A site that mixes exposed hydrocarbon with charged and polar groups sets a binder two tasks at once: covering the greasy side chains, and finding partners for the polar atoms that lose water along the way. The site here, on a conserved domain protein from [Ruminococcus] torques, was of this kind, and the binder was a nanobody. All structures and outcomes were computed by a predictive model, and none was confirmed by experiment.

Target sequence: MYTDTKTVGRKFELKAIMDNTSAYVDIEVNGELVRVKGKLAEGETFVLDTAKLTAKVVDSDTGETIRNGLSQLDELVFPELNPGGNEVLVSVSSAVFTELTIRGRSR

Starting nanobody: QVQLQESGGGLVQAGGSLRLSCVASGRISSSNTMVWFRQAPGKERKFVAAIRRGRTVYAESVKGRFTISRDNAKNTVHLQMNSLKPEDTAVYYCHSENSYTVDEYWGKGTQVTVSS

Computed backbone of the complex, before any changes:
């Protein structure tokens, strides 16, 4: 999922538990930092769509939107994957990281 | 608890300008993210621009033509729309949310119509 000569990543889907105001998950994409902060519960997925410039919290089972998630970005930053190889690192503070899924799309 | 009211929409010819305003009826923290969305008939609602703490992001289709700004003293967010095109025709919605309280608010929308 991280490598494709023609694919530019469009969605980052984060599952984690963040249950206090100081919790965050950092996603570093080729050195560009995205900090997801605030509250995120079990059964919720934070979805960052870099093509549409949207962020949402959805129900992990149904995909239904629970709330807009743009305010959960520490900075209004929407990293893009490059064609070819990409480096993605995840770190946490006061959060329980479960999974990051990256879904690419062809141009 | 908080109500958002958009104004400034209307009919304008292509190449023209409009300035939209969104006024909040209650206190909105400076840490809230304020967003403009738009929805053309028969299409899904699309992101236009967002602002938080002076930082801005724009949809590619409006970069260089639209400017979002915020006046915290007046609880107001503006969208200056220049070089308008017929494809900018839509209902424009103001949106506010806070990551700490998870509260979010939507305005009722204002119609922008750009004629050729």
């Amino acid at each position: 999922m991280y490598t494709d000569t023609k694919t530019v990543g469009r969605k980052f889907e984060l599952k984690a538990i963040m249950d206090n105001t100081s919790a965050y998950v950092d996603i570093e994409v080729n050195g560009e930092l995205v900090r997801v902060k605030g509250k995120l519960a079990e059964g919720e997925t934070f979805v960052l769509d870099t093509a549409k410039l949207t962020a949402k919290v959805v129900d992990s089972d149904t995909g239904e939107t629970i709330r807009n998630g743009l305010s959960q970005l520490d900075e209004l930053v929407f990293p893009e994957l490059n064609p070819g190889g990409n480096e993605v690192l995840v770190s946490v503070s006061s959060a329980v990281f479960t999974e990051l899924t990256i879904r690419g799309r062809s141009r | 608890q908080v109500q958002l009211q958009e104004s400034g929409g209307g009919l304008v010819q292509a190449g023209g300008s409009l300035r939209l305003s969104c006024v909040a009826s209650g206190r909105i923290s400076s840490s809230n993210t304020m967003v403009w969305f738009r929805q053309a008939p028969g299409k899904e609602r699309k992101f236009v621009a967002a602002i938080r703490r002076g930082r801005t992001v724009y949809a590619e289709s409006v970069k260089g033509r639209f400017t979002i700004s915020r006046d915290n003293a007046k609880n107001t967010v503006h969208l200056q729309m220049n070089s308008l095109k017929p494809e900018d025709t839509a209902v424009y919605y103001c949106h506010s949310e806070n990551s700490y309280t998870v509260d979010e608010y939507w305005g009722k929308g204002t119609q922008v119509t750009v004629s050729s």

Residues are numbered sequentially along each chain, not by an antibody convention. The target offered a hydrophobic patch of Leu53, Leu70, Leu76 and Phe78, a polar stretch including Asn68 and Ser71, and charges such as Lys37, Arg67 and Glu75. Every substitution was made in the nanobody, on the current lead, meaning the best design so far. A mutant that fell behind was discarded.

## Mutant 1: Arg55→Gly and Tyr100→Asp

In CDR2, Arg55 formed a salt bridge with the target's Glu75, while in CDR3, Tyr100 rested against the target's Thr21. Replacing them with glycine and aspartate lowered predicted affinity. The model could not place this mutant reliably, so its contacts were unknown. Losing either large side chain could have been responsible.

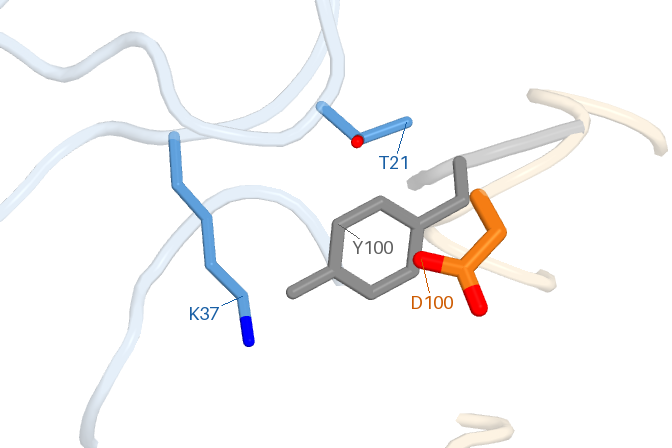
Tyr100→Asp is overlaid on the earlier pose near target Thr21 and Lys37, with the old side chain gray, the new one orange and target residues blue. Here and below, any dashes link polar atoms that lie close in one sampled model; only those that persist from model to model count as bonds in the text.

## Mutant 2: Thr33→Trp and Glu97→His

Thr33 of CDR1 touched the target's Ser71. Glu97 of CDR3 lay against target Asn68 and hydrogen-bonded to Ser71 and the Leu70 backbone. With tryptophan and histidine in their places, the design came out behind in the prediction, and its pose was uncertain. Two rings may have crowded this polar spot, though their effects could not be separated.

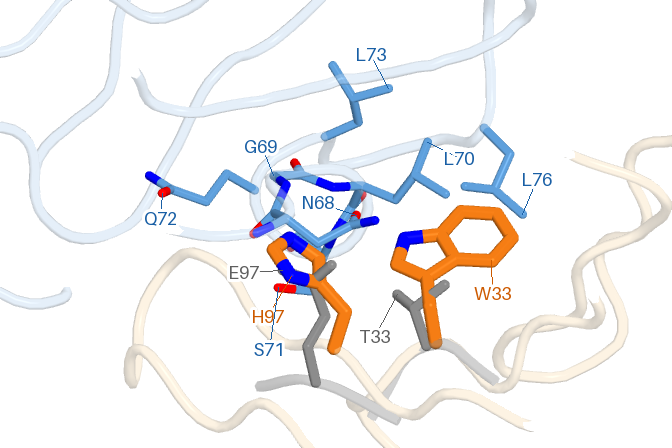
Glu97→His and Thr33→Trp are overlaid on the earlier pose beside target Asn68, Leu70 and Ser71.

## Mutant 3: Arg55→Ser and Tyr58→His

Serine replaced Arg55, the partner of target Glu75, and histidine replaced Tyr58, which only grazed target Leu53. The pair was inferior by the score, with no dependable binding geometry. Serine's short reach was a plausible cause, but the histidine may also have contributed.

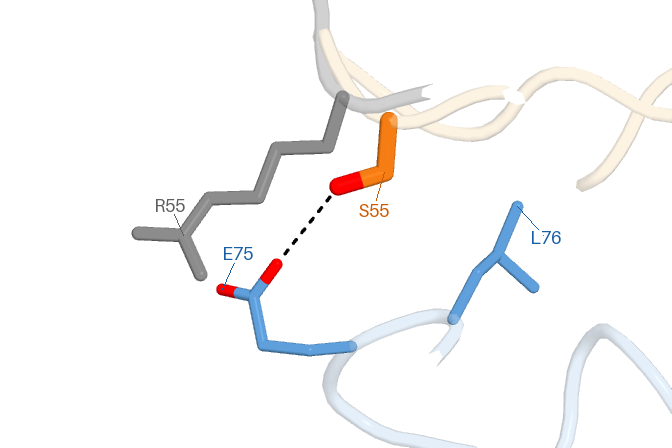
Arg55→Ser is shown with target Glu75 and Leu76.

## Mutant 4: Val57→Ile

Val57 of CDR2 sat against the target's Leu53, Leu76 and Phe78. Isoleucine, larger by one carbon, was predicted to destabilize the complex. No trustworthy pose emerged, and the original contacts did not explain why so conservative a change fared poorly against a hydrophobic patch.

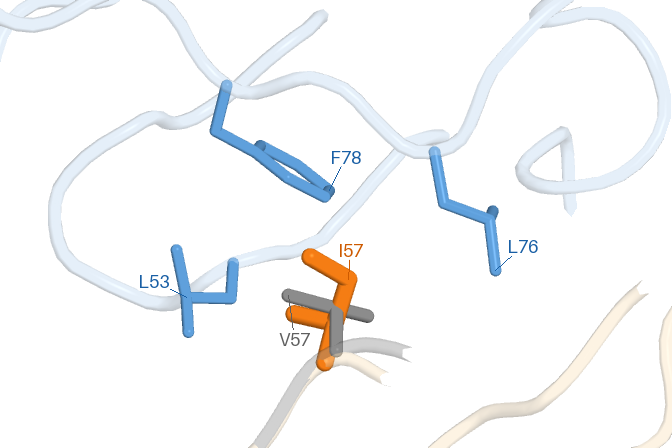
Val57→Ile is shown with target Leu53, Leu76 and Phe78.

## Mutant 5: Arg55→Asn

This time Arg55, with its salt bridge to target Glu75, was changed alone, to asparagine. By the model, the mutant was less likely to bind, and its placement was doubtful. Glycine, serine and asparagine all lack arginine's length and charge, so one or both properties probably mattered here.

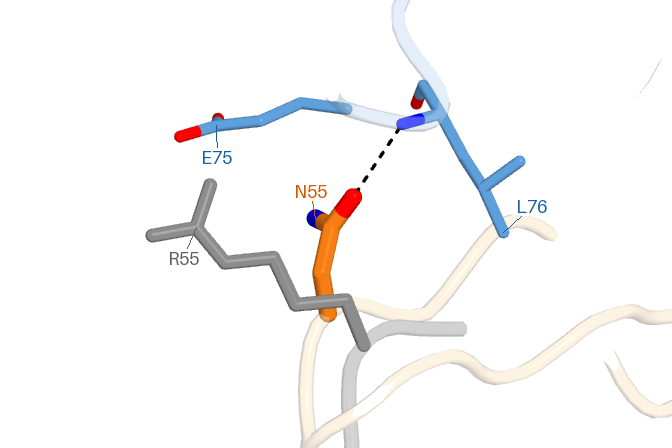
Arg55→Asn is shown beside target Glu75 and Leu76.

## Mutant 6: Glu104→Thr

Glu104 of CDR3 lay along the target's Arg67 and hydrogen-bonded to the backbone of its Asn68. Predicted affinity fell with threonine, and the model settled on no clear arrangement. Threonine was perhaps too short to reach that backbone, and it offered no negative charge beside the arginine.

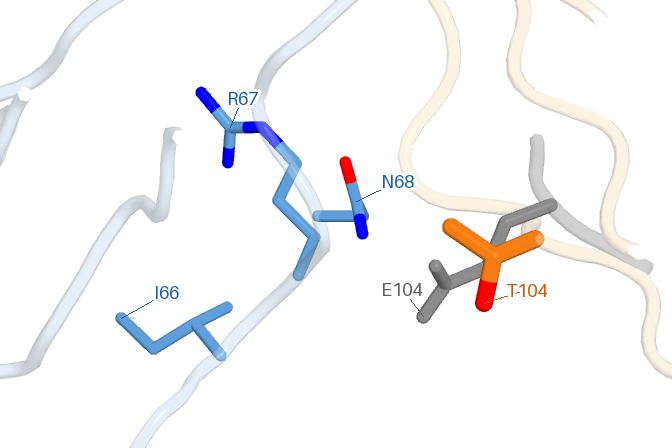
Glu104→Thr is overlaid on the earlier pose near target Ile66, Arg67 and Asn68.

## Mutant 7: Val102→Gly

Val102, also in CDR3, leaned on the target's Arg67. The glycine mutant came out behind in the prediction and could not be positioned with confidence. An arginine's hydrocarbon stem makes a useful packing surface, and glycine may have left it uncovered while also loosening the loop.

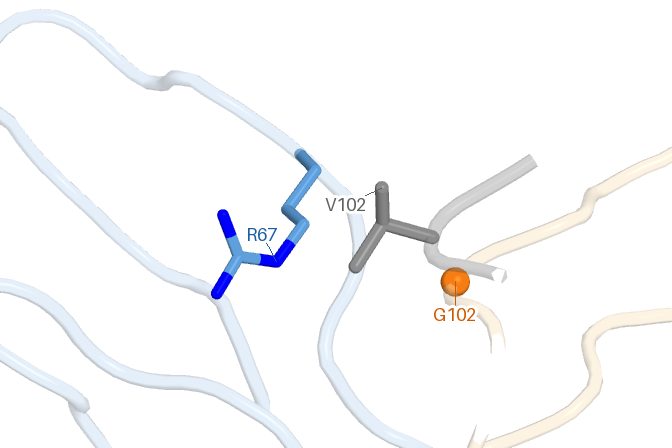
Val102→Gly is shown next to target Arg67.

## Mutant 8: Asn98→Thr

Asn98 of CDR3 made only glancing contact with the target's Ser71. Threonine here was inferior by the score and left the pose unresolved. So little contact could hardly explain the result, although a side chain branched close to the backbone might have altered the loop's shape.

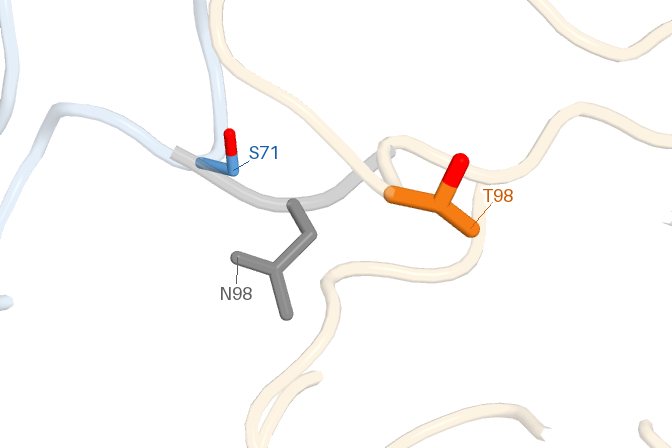
Asn98→Thr is overlaid on the earlier pose near target Ser71.

## Mutant 9: Glu97→Leu

Leucine replaced Glu97, which hydrogen-bonded to the target's Ser71 and Leu70 backbone. The substitution was predicted to destabilize the complex, and no reliable structure resulted. Leucine's side chain cannot form hydrogen bonds, so it probably left polar target atoms without a partner.

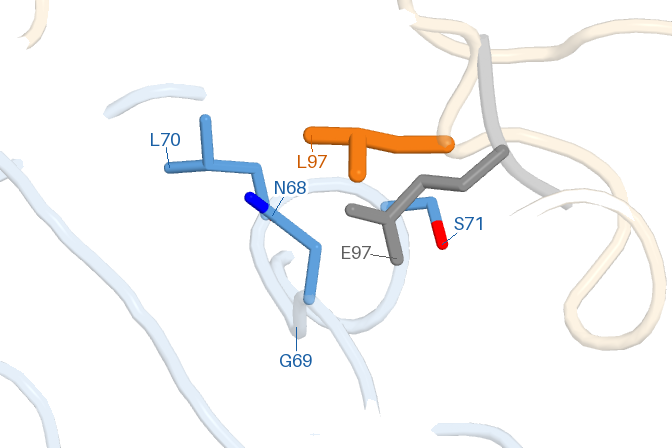
Glu97→Leu is overlaid on the earlier pose along target Asn68 to Ser71.

## Mutant 10: Glu97→Gln and Glu104→Phe

Glu97, hydrogen-bonded to target Ser71, became glutamine, and Glu104, beside target Arg67 and Asn68, became phenylalanine. The model judged this mutant less likely to bind and was unsure where it sat. Removing both negative charges near an arginine may have been costly, but neither substitution could be blamed individually.

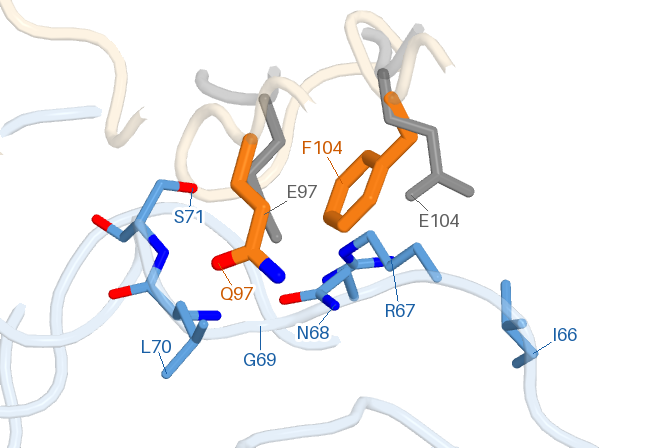
Glu97→Gln and Glu104→Phe are overlaid on the earlier pose along target Ile66 to Ser71.

## Mutant 11: Arg52→Leu

Arg52 of CDR2 hydrogen-bonded to the backbone of the target's Leu73 and Asp74 and touched its Leu76, but also lay near the like charge of its Lys37. With leucine, predicted affinity fell and the pose became uncertain. The backbone hydrogen bonds were apparently worth more than any relief from repulsion.

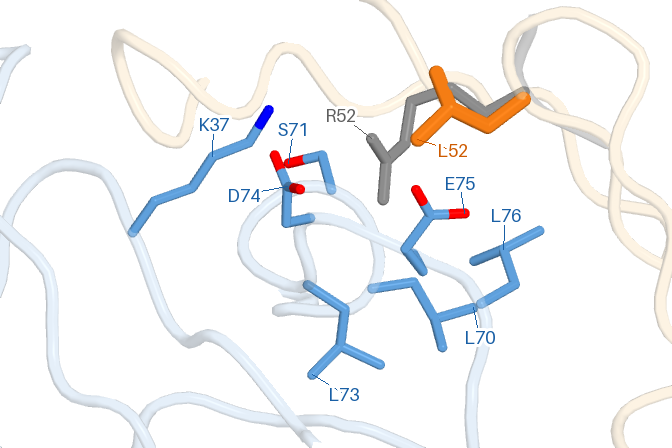
Arg52→Leu is overlaid on the earlier pose near target Lys37, Leu73, Asp74 and Leu76.

## Mutant 12: Val57→Ile and Ser99→Pro

Isoleucine again replaced Val57 at the target's hydrophobic patch. Proline replaced Ser99 of CDR3, which touched target Gln72 and hydrogen-bonded with Ser71. The pair came out ahead in the prediction and became the current lead.

Ile57 now met target Leu70 and Phe78. Pro99 stayed against target Ser71 and Gln72, and its backbone hydrogen-bonded with that of target Lys39. In the framework, Phe37 reached target Asn68 and Phe47 shifted from target Leu53 to Thr54. Glu97 gave up its contacts with target Asn68 and the Leu70 backbone but gained a salt bridge with Arg67.

Since isoleucine alone had fallen behind, proline evidently made the difference, perhaps by stiffening CDR3 in a suitable shape. Whether isoleucine helped in its company remained unknown.

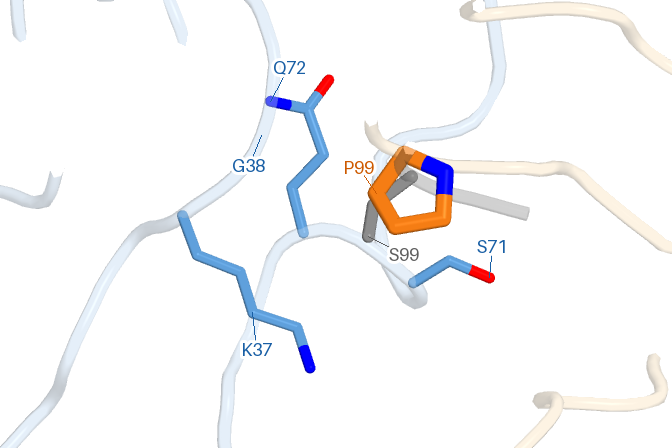
Ser99→Pro is shown with target Lys37, Gly38, Ser71 and Gln72.

## Mutant 13: Ile57→Ser and Pro99→Ser

Serine replaced both Ile57, which lay on target Leu70 and Phe78, and Pro99, which contacted target Lys39, Ser71 and Gln72. Predicted affinity fell sharply, and the model no longer found a convincing complex. Putting a hydroxyl against the greasy patch and freeing the loop could each have contributed.

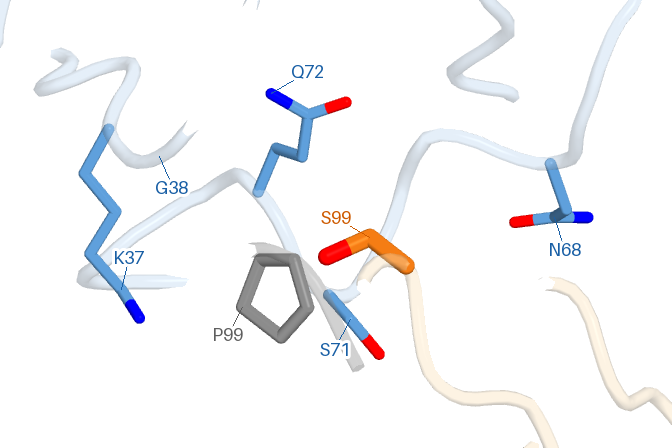
Pro99→Ser is shown near target Lys37, Gly38, Asn68, Ser71 and Gln72.

## Mutant 14: Tyr100→Ser

In the current lead, Tyr100 covered the target's Thr21 and Gly38. The serine mutant was far inferior by the score and had no well-defined pose. A glycine leaves the target's backbone exposed, a surface suited to a flat ring, and serine's small hydroxyl side chain probably could not substitute.

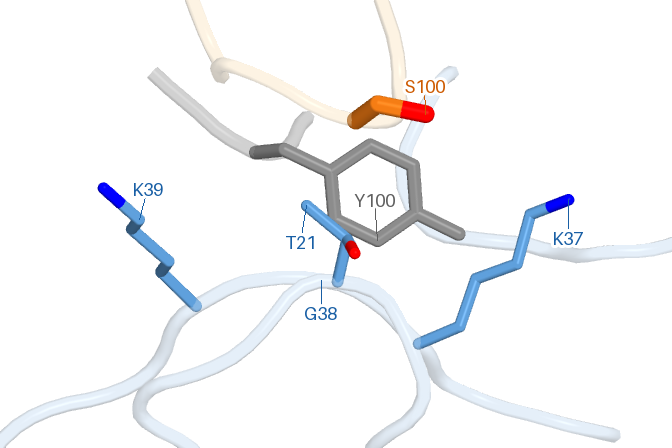
Tyr100→Ser is shown with target Thr21, Lys37, Gly38 and Lys39.

## Mutant 15: Thr33→Asp and Tyr100→Phe

Thr33, touching target Ser71, became aspartate, while Tyr100, over target Thr21 and Gly38, became phenylalanine. Together they were predicted to destabilize the complex severely, and the binding geometry was unclear. The ring survived, so the cause may have been the missing hydroxyl, the new charge close to the nanobody's own Glu97, or both.

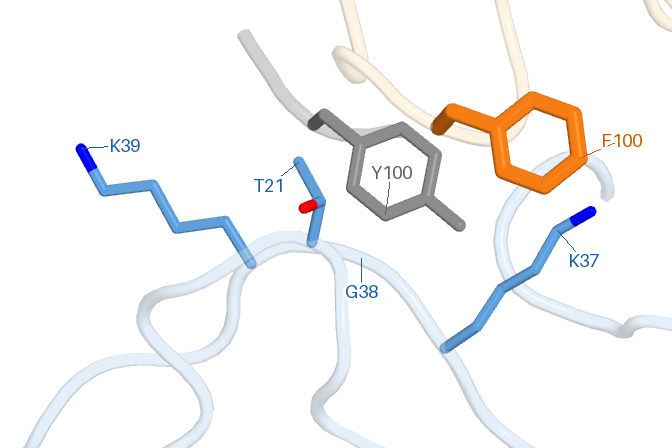
Tyr100→Phe is overlaid on the earlier pose near target Thr21, Lys37, Gly38 and Lys39.

## Mutant 16: Gly54→Ser

Gly54 of CDR2 had no consistent contact with the target. Serine here raised predicted affinity, and this mutant became the current lead. Ser54 made no lasting contact either, but Thr33 now touched target Leu70 and Arg52 lay against target Asp74. The benefit was presumably indirect, perhaps from restricting the flexibility of CDR2.

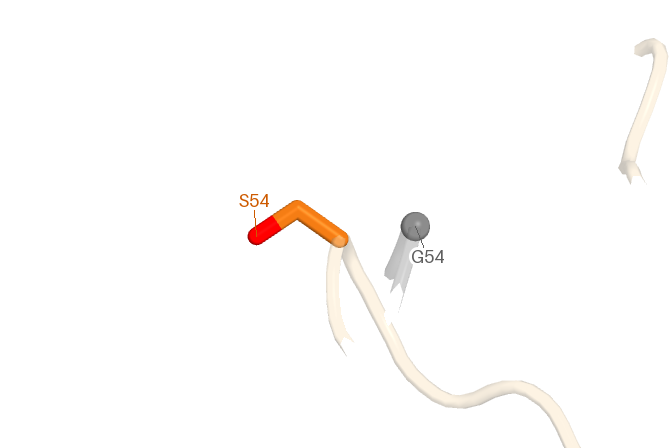
Gly54→Ser is shown with no target residue close enough to be drawn.

## Mutant 17: Glu97→Asp

By now Glu97 formed a salt bridge with the target's Arg67, and its backbone hydrogen-bonded to the target's Ser71. Aspartate, one carbon shorter, was superior by the score and was carried forward.

Asp97 hydrogen-bonded to target Ser71 and no longer bridged to Arg67. Elsewhere, Arg55 gained contact with target Leu76, Arg52 was no longer close to target Lys37, and Thr33 and Val35 lost contact with target Leu70. A compact carboxylate may have suited Ser71 best. That would fit the losses with histidine, leucine and glutamine, although those were tried on the starting design, and only leucine alone.

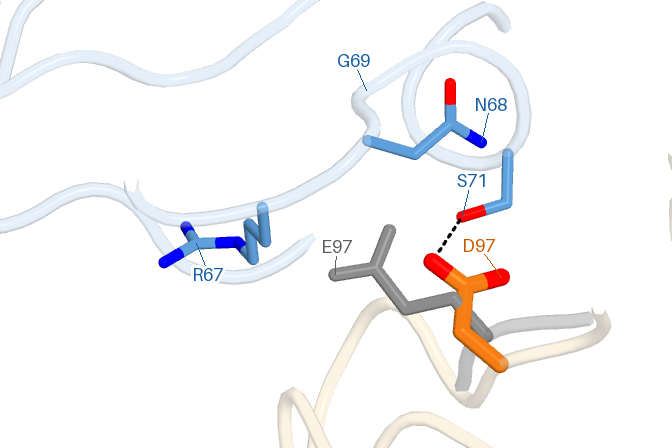
Glu97→Asp is shown with target Arg67, Asn68, Gly69 and Ser71.

## Mutant 18: Tyr100→Lys

Lysine replaced Tyr100, which still rested on the target's Thr21 and Gly38. By the model, this mutant was much less likely to bind, and it could not be placed with any certainty. Lysine lacked the flat ring and may also have been repelled by the target's Lys37 and Lys39.

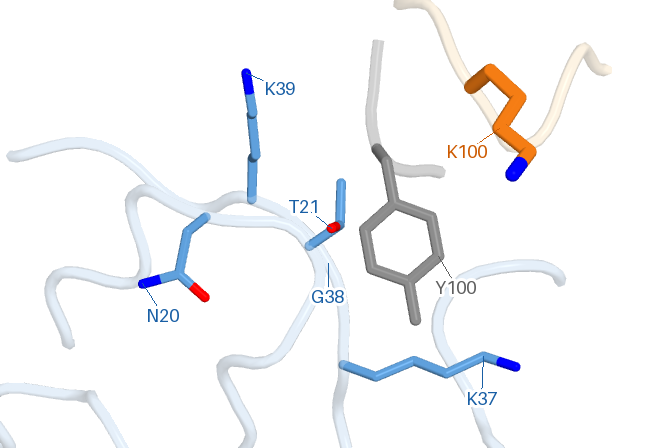
Tyr100→Lys is shown near target Asn20, Thr21, Lys37, Gly38 and Lys39.

## What the predictions favored

The best design was mutant 17, carrying Gly54→Ser, Val57→Ile, Glu97→Asp and Ser99→Pro. It came out far ahead of the start in the prediction, and its interface was modelled with confidence.

Final nanobody: QVQLQESGGGLVQAGGSLRLSCVASGRISSSNTMVWFRQAPGKERKFVAAIRRSRTIYAESVKGRFTISRDNAKNTVHLQMNSLKPEDTAVYYCHSDNPYTVDEYWGKGTQVTVSS

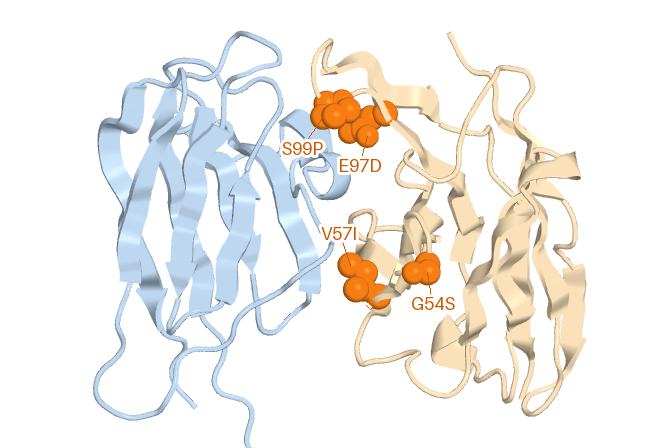
The final complex is shown with the target pale blue, the nanobody pale orange and the side chains that differ from the start as orange spheres.

In CDR3, the predictions favored a short acid at position 97 for the target's Ser71, proline at 99 against its Ser71 and Gln72, and tyrosine at 100 over its Thr21 and Gly38. They also favored keeping Val102 against target Lys39 and Arg67, and Glu104 against target Arg67 and the Asn68 backbone.

In CDR2, they favored arginines at 52 and 55, which in the final model hydrogen-bonded to the target backbone at Leu73, Asp74 and Leu76. Arg55 no longer showed its salt bridge to target Glu75, so reach and hydrogen bonding may have mattered more than that charge pair. Serine was preferred to glycine at 54. The target's Leu70 and Phe78 appeared to want a hydrophobic partner at 57, though isoleucine came out ahead only alongside Pro99. Thr33, Phe37, Phe47 and His95 completed the nanobody's contacts, but none was varied alone.

The changes to avoid, by these predictions, were shortening the arginines, trimming Val102 or Glu104, putting a neutral side chain at 97, and giving up the tyrosine at 100.